Substitutions in a minibinder against a TIGR02453 family protein

A phenylalanine in a loop of the target, a TIGR02453 family protein from unclassified Cycloclasticus, draws side chains from several helices of the starting 90-residue minibinder. The site also includes aromatic strand residues and many arginines and lysines. All structures and binding outcomes here come from computation, not measurement.

Target sequence: MFTHKTFQFLEQLSQNNNRPWFNENKAAYEVHARTPALEFIEEIAPQIKQLSPHFKAIAKNTGGSLMRIYRDTRFAKDKTPYKTNISLHFRHEASKDAHAPCFYLNISPTSCYVAAGIWRPSGQSLSKIREMISDNPVSWQNTLSAPAFKRALTLSTSALKTYPRGYAKDHPLIHDLKRTEFIASHSITKEQAISPELGKLAIKQFKTARSFVDYLCIALDLPF

Starting binder: MTALDDLGLVLDDDKMEKVKEAAKKHQEKTGGKSKVLGDDYNKAANFLMNLGDDDFGFSDDDTAEDYDAFYDSISDDDKEFLQKVYDIMR

Modelled complex:
Amino acid sequence: MFTHKTFQFLEQLSQNNNRPWFNENKAAYEVHARTPALEFIEEIAPQIKQLSPHFKAIAKNTGGSLMRIYRDTRFAKDKTPYKTNISLHFRHEASKDAHAPCFYLNISPTSCYVAAGIWRPSGQSLSKIREMISDNPVSWQNTLSAPAFKRALTLSTSALKTYPRGYAKDHPLIHDLKRTEFIASHSITKEQAISPELGKLAIKQFKTARSFVDYLCIALDLPF
Amino acid sequence: MTALDDLGLVLDDDKMEKVKEAAKKHQEKTGGKSKVLGDDYNKAANFLMNLGDDDFGFSDDDTAEDYDAFYDSISDDDKEFLQKVYDIMR
Repeated sequence: MFTHKTFQFLEQLSQNNNRPWFNENKAAYEVHARTPALEFIEEIAPQIKQLSPHFKAIAKNTGGSLMRIYRDTRFAKDKTPYKTNISLHFRHEASKDAHAPCFYLNISPTSCYVAAGIWRPSGQSLSKIREMISDNPVSWQNTLSAPAFKRALTLSTSALKTYPRGYAKDHPLIHDLKRTEFIASHSITKEQAISPELGKLAIKQFKTARSFVDYLCIALDLPF
Repeated sequence: MTALDDLGLVLDDDKMEKVKEAAKKHQEKTGGKSKVLGDDYNKAANFLMNLGDDDFGFSDDDTAEDYDAFYDSISDDDKEFLQKVYDIMR
């Protein structure tokens, strides 16, 4: 279970984001970040399987649902080596990255949230999602307008200014066709993040997002 | 070169034109022998798509190790080109 010490560690890491400090404080990382994350993944795994047998919850130090702590800084101006968040990805079995359907939990000192959807789909996947929205606009609109969805989830606003080819500029759903990702998120408080009820809260929001994620799976010819 | 400017990248038209211009200059500089604009094009596009996001990007060790090997295998000119594309994308 995440605790106040989880957030204390992440804040200290953000203030001392270098390899000597992290190596010296690796035991605190293991106790206050990695172990609680692995325990949470184990706790939620049966409920993820019940939600969908095609999404995976794997409690492993590496190669599972717990994302690596290391930043990739090869092209960044900011060369700090470590992420200051704990990120959990419950991915569709058909993909090994975030460019396909996924359920998320993110814990950081400045922002905690759960989310569901597809981060930066490839051009090919985006074309399929656009076709699905254009060909099935009523089910798209019903998914987004469902009272529980509207009340709890907020879609990412990341979008192109360019009008997509093959669609009229006055298309009724043109704003959705311009999206560059399809992520529905629910902000959580620090108090909720360290609560024993975090798993229940996360699963509730994943269920609320189910039709949205299923719509995206159908667009990509993936089972939900 | 024509297929290379569209695959895997989702950009506004003005940014895509800058990427196409950079790719054209890179092909001229490398005499048409750039791996990232040839045989490794898809890997390079996927590499760029994963960079720069602490929540969603290079998120697991197996994927990161594959792309470390990719990055180590390409020329300094290719690395410079990918950096330029990344800066246009962001």

Each mutant is compared with the parent, the best design up to that point.

1. On the matter of G52L, S59I and D60S, predicted binding improves, and this mutant becomes the parent. In the binder's loop, I59 gives up hydrogen bonds to target R68 and R91, while S60 trades an R91 salt bridge for a hydrogen bond. L52, in helix 3, makes no lasting contact. Binder F58 gains target H89 and A98, so better seating of its ring may contribute.

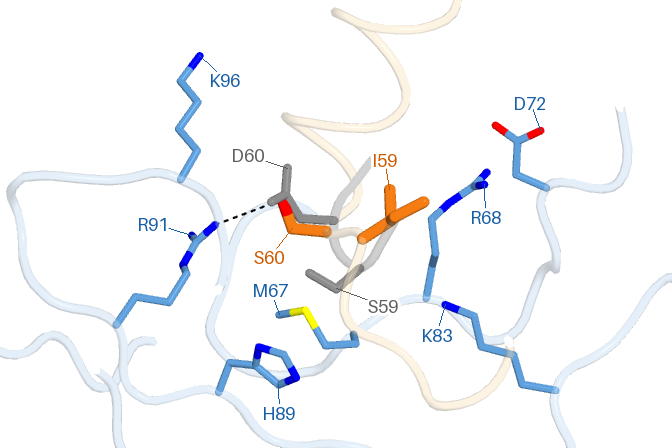
S59I and D60S near target M67, R68 and R91, with old side chains gray, new ones orange and target residues blue. Each close-up shows one of several predicted models, with close polar atoms joined by dashes; the description keeps to bonds found in a majority of the models.

2. The K20E, M49N, D53S mutant and the parent are predicted to bind about equally, so the parent stays. In helix 3, N49 exchanges packing against target H99 and S122 for hydrogen bonds to R120, while S53 reduces an R120 salt bridge to a hydrogen bond. These trades may cancel. Binder position 20 stays off the interface.

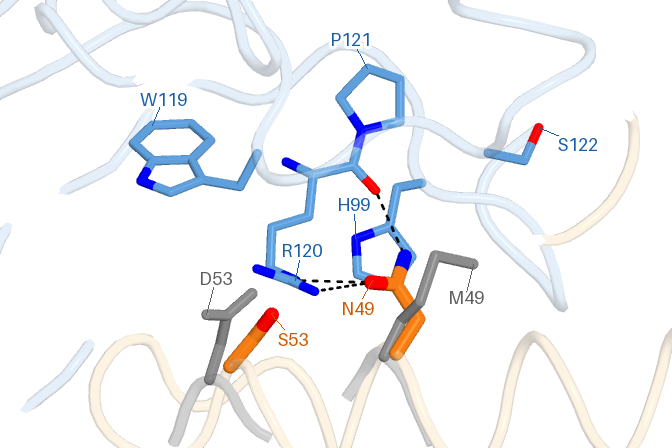
M49N and D53S beside target H99, W119 and R120.

3. Introducing V10L, L82I and R90D leaves predicted binding much as it is, and none is kept. L10, in helix 1, retains target L126 but loses L160, and I82 meets target F75 as leucine did. D90 removes a like charge near target K77, without evident net benefit.

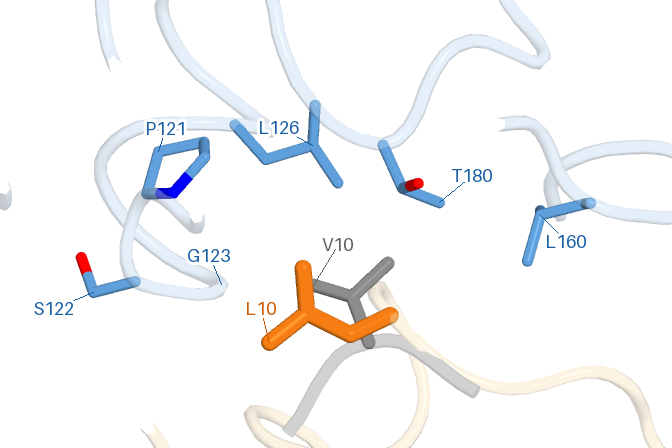
V10L near target L126 and L160.

4. With V10A, M49N and D53S, predicted binding improves, giving a new parent. A10 only grazes target L126 and L160, N49 again bonds to target R120, and S53 largely lets go. Binder N46 and N50 gain target D97. Comparison with mutant 2 points to V10A, although K20E also differs; perhaps the smaller side chain lets the binder settle differently.

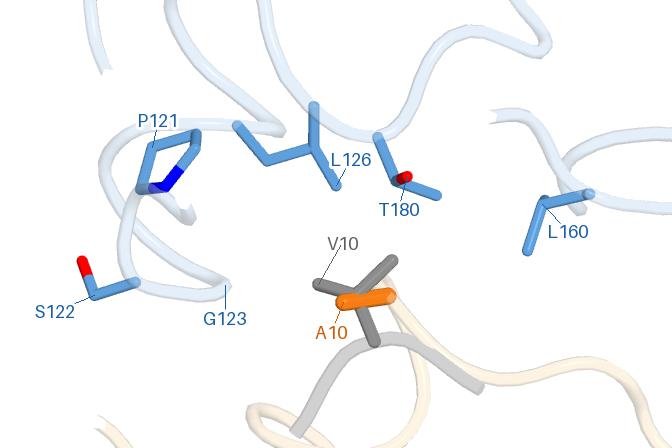
V10A near target L126, L160 and T180.

5. Against this parent, the A10Q, F58L, Y71I mutant is predicted to bind far more weakly. Q10 adds a hydrogen bond to target R130, but L58 loses target H89 and H99, and I71, in helix 4, loses target F75. Aliphatic side chains probably cover these ring-bearing residues less well than aromatics do.

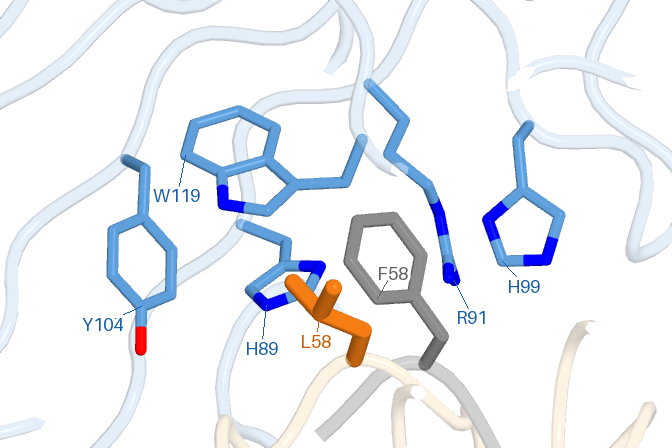
F58L among target H89, H99, Y104 and W119.

6. Placing D55Y, F56Y and D61K in the binder weakens predicted binding. At the end of helix 3, Y55 loses a backbone bond to target N85, and Y56 no longer lies against target Y104 and W119. K61, in helix 4, forfeits the salt bridge to target R68, a plausible cost of reversing the charge.

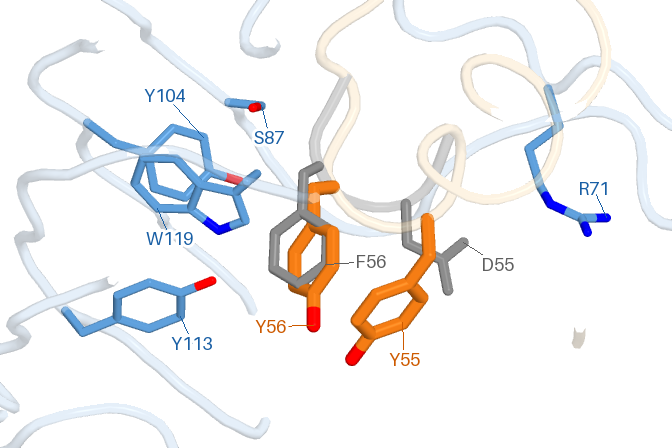
F56Y and D55Y near target S87, Y104 and W119.

7. As for L48A, S53P and A64P, predicted binding suffers greatly. A48 loses target F75 and P64 loses target R68, although the P53 backbone bonds to target R120. The pose shifts, possibly because prolines, lacking an amide hydrogen, distort helices 3 and 4.

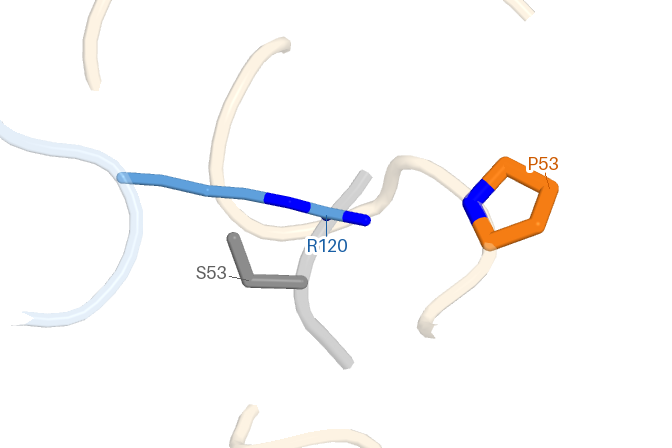
S53P near target R120, with the old binder laid onto the new pose.

8. The G57D, T63D, A64S mutant is expected to bind more weakly than the parent. D57, in the loop, and D63, in helix 4, form salt bridges with target K83 and R91, and S64 hydrogen-bonds to target R68. Binder N50, however, releases target D97 and H99, which may outweigh the added charge pairs.

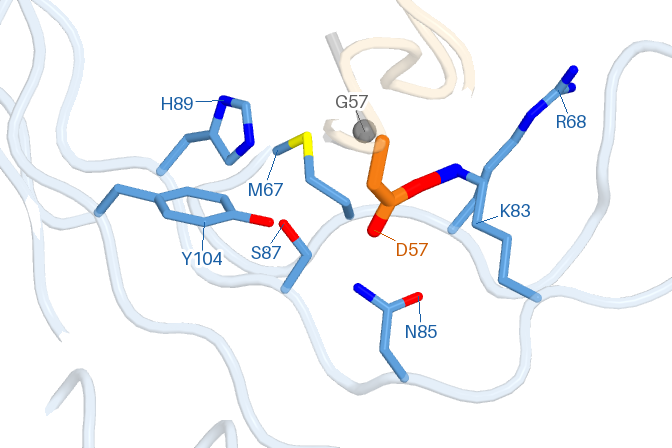
G57D near target M67, K83 and H89.

9. Together, L9F, N46Y and Y86S greatly weaken predicted binding. F9 loses leucine's hold on target G123 and R130, Y46 moves from target D97 to H99, and S86, in helix 5, keeps target F75 but loses A76. The damage may be spread across these separate patches.

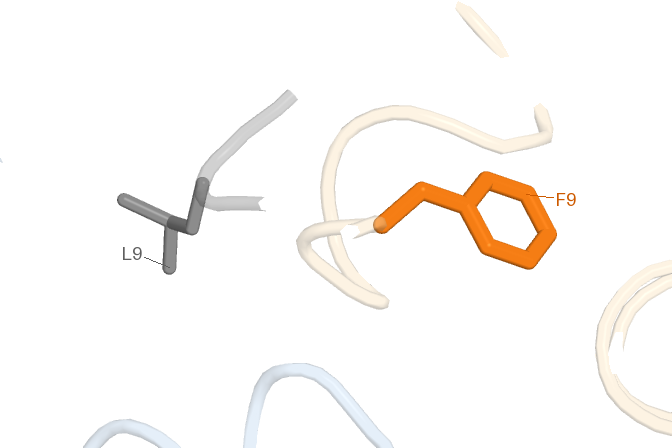
L9F, with the old binder laid onto the new pose and no target residue close enough to draw.

10. On the matter of L11V, L52K and D87E, predicted binding suffers severely. V11 and E87 remain marginal, near target L160 and F75 respectively. Leucine 52 rests against target R120 in the parent, and lysine brings a positive charge to that spot, making repulsion a likely contributor.

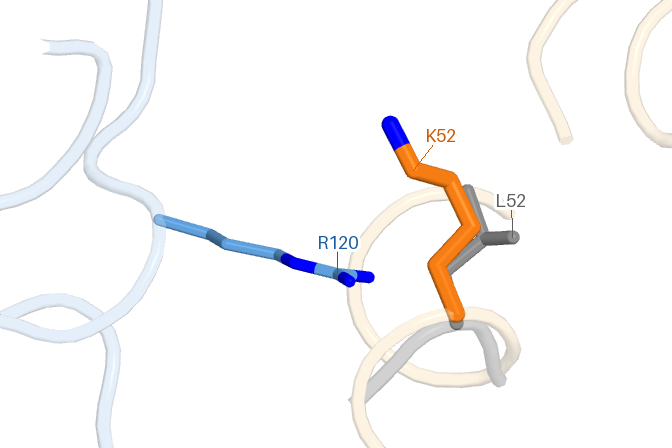
L52K beside target R120.

11. Relative to the parent, the N50H, F56N, D61P mutant binds more weakly in the prediction. H50 leaves target D97 and H99 for D72, N56 abandons target Y104 and W119, and P61 loses the salt bridge to target R68. The pose shifts, perhaps because these anchors go together.

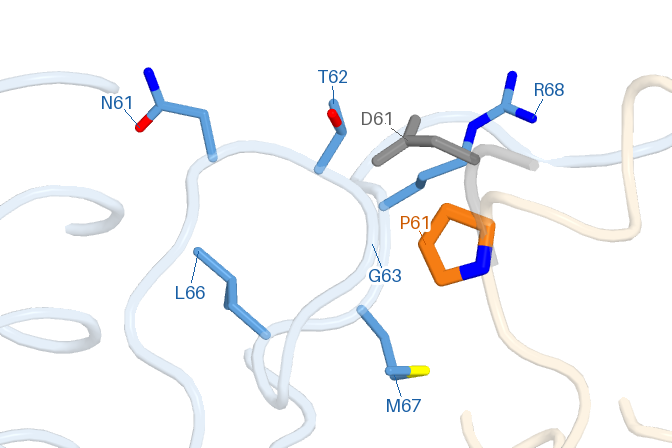
D61P near target T62, M67 and R68.

12. The substitutions Y41Q, F56D and G57D weaken predicted binding. Binder position 41 has no contact before or after, and D57 merely brushes the target. D56 loses target Y104 and W119, suggesting that a small carboxylate cannot replace a ring against aromatic partners.

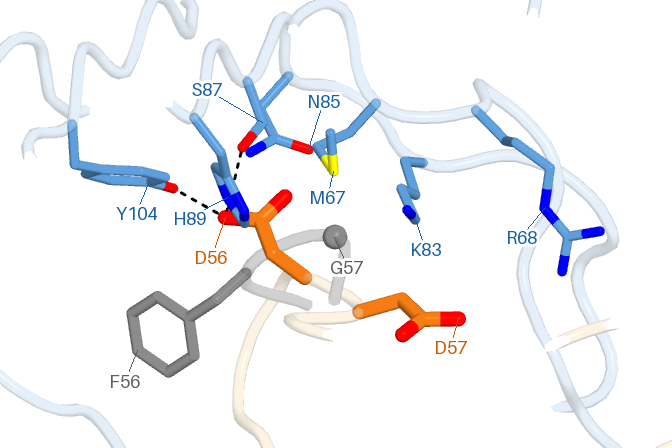
G57D and F56D near target K83, H89 and Y104.

13. With N50Y, L52M and D54S, predicted binding suffers. Y50 turns from target D97 and H99 to D72, as histidine did, while M52 preserves contact with target R120. S54 loses the salt bridge to target K83 and the bond to the D72 backbone. The polar losses in helix 3 seem the likelier cause.

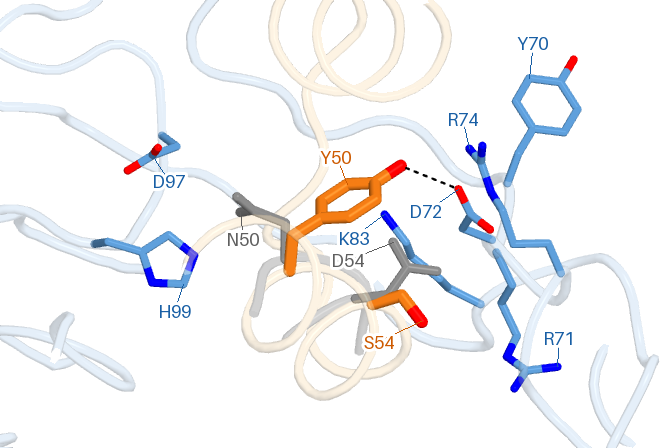
D54S and N50Y near target D72, K83, D97 and H99.

14. The D12R, F58T, Y67K mutant is predicted to bind less tightly than the parent. R12, in the loop after helix 1, loses hydrogen bonds to target K161 and T162. T58 leaves target H89, H99 and W119 for K96 and D97. K67 swaps target D97 for a salt bridge with D72, apparently too little compensation.

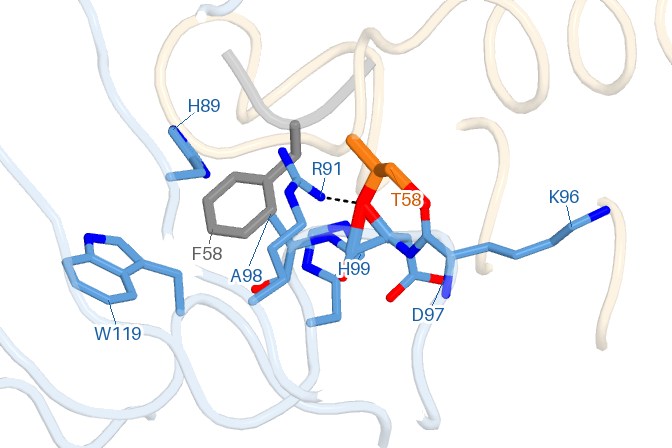
F58T near target H89, K96, D97 and W119.

15. Making N46A, F58H and I59K weakens modelled binding. A46 loses target D97, and H58 keeps target H89 and W119 but not H99. K59 pairs with target D72 yet lies near R74, whose positive charge may offset that gain.

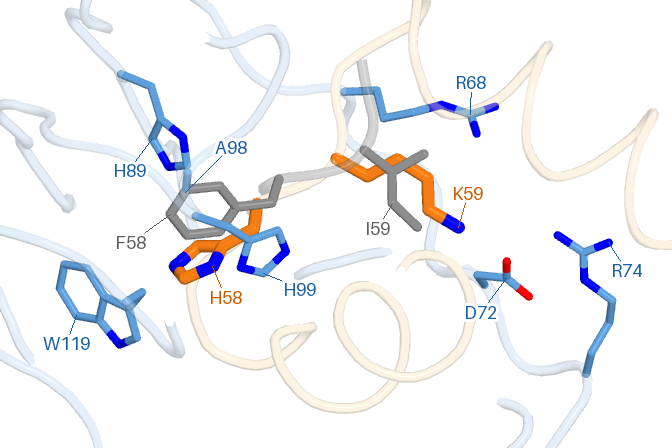
F58H and I59K near target D72, R74, H89 and W119.

16. For A10I, S53W and G57W, predicted binding suffers. I10 meets target L126, W53 spreads over target A98, H99, W119 and R120, and W57 makes only glancing contact. The added bulk may displace neighbours, since binder N46 and N50 lose target D97.

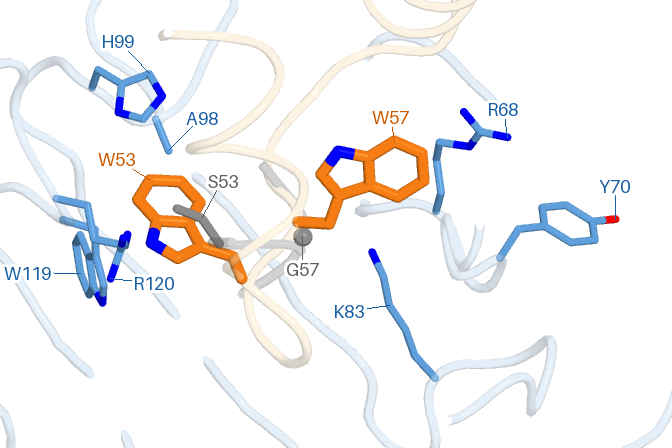
G57W and S53W near target K83, H99, W119 and R120.

17. Compared with the parent, the L9F, F56W, D61S mutant is expected to bind more weakly. F9 here retains target G123 and R130, so its detachment in mutant 9 depends on context. W56 keeps target W119 but no longer packs against Y104, and S61 loses target R68. Either loss could account for the decline.

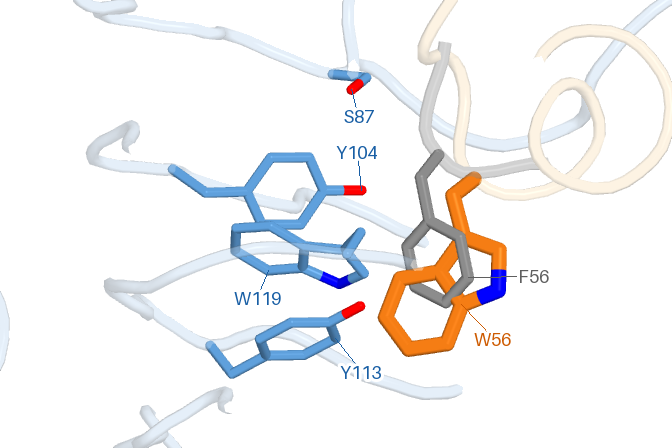
F56W near target S87, Y104 and W119.

18. Substituting N49S, N50T and D68Q weakens predicted binding. S49 keeps only the backbone of target R120, and T50 holds target H99 but not D97. Q68 sheds a like charge near target D72 but reduces the R74 salt bridge to a hydrogen bond. The shorter side chains at 49 and 50 may lack asparagine's reach.

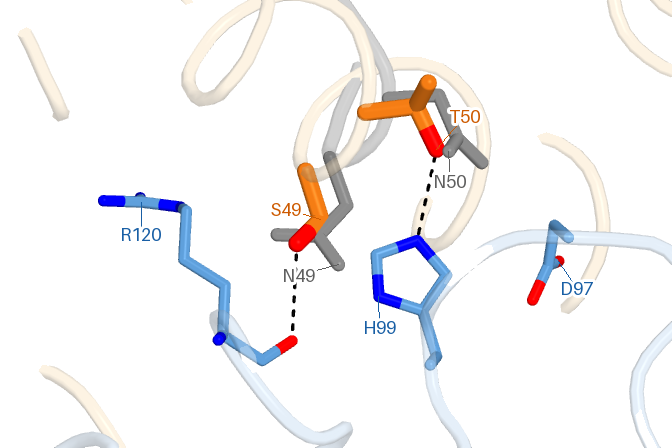
N49S and N50T beside target D97, H99 and R120.

The best design is mutant 4, which carries V10A, M49N, G52L, D53S, S59I and D60S and is predicted to bind far better than the start, with a confidently modelled interface.

Final binder: MTALDDLGLALDDDKMEKVKEAAKKHQEKTGGKSKVLGDDYNKAANFLNNLLSDDFGFISDDTAEDYDAFYDSISDDDKEFLQKVYDIMR

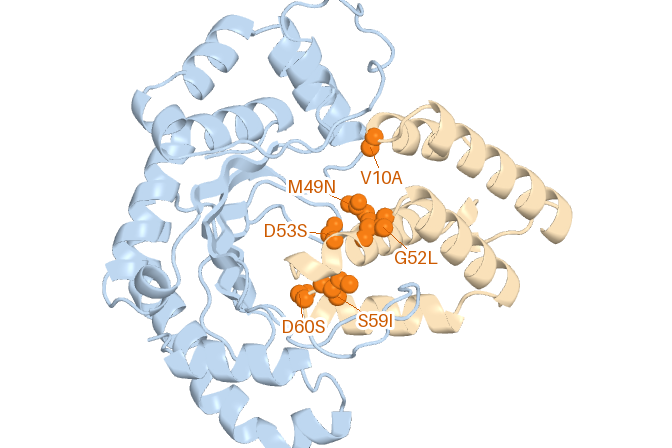
The final complex, with the target pale blue, the binder pale orange and side chains that differ from the start as orange spheres.

Because substitutions come in groups, preferences at single positions remain inferences. The predictions favor phenylalanine at binder 56 and 58, against target Y104, W119, H89 and H99. They also favor hydrophobic cover of target F75 by binder F47, L48, L51, Y71, L82 and Y86.

Around these cores, the favored binder has aspartates at 54, 61 and 68 facing target K83, R68 and R74, and at 12 bonding to target T162. Asparagines at binder 46, 49 and 50 engage target D97, H99 and R120; the contact between binder 46 and target D97 disappears in every weaker mutant. Small residues suit binder 10, 53 and 57, and leucine suits 52.

The predictions disfavor positive charge beside the target's arginines, prolines in helices 3 and 4, replacement of either central phenylalanine, and added bulk or salt bridges that come at the expense of existing contacts.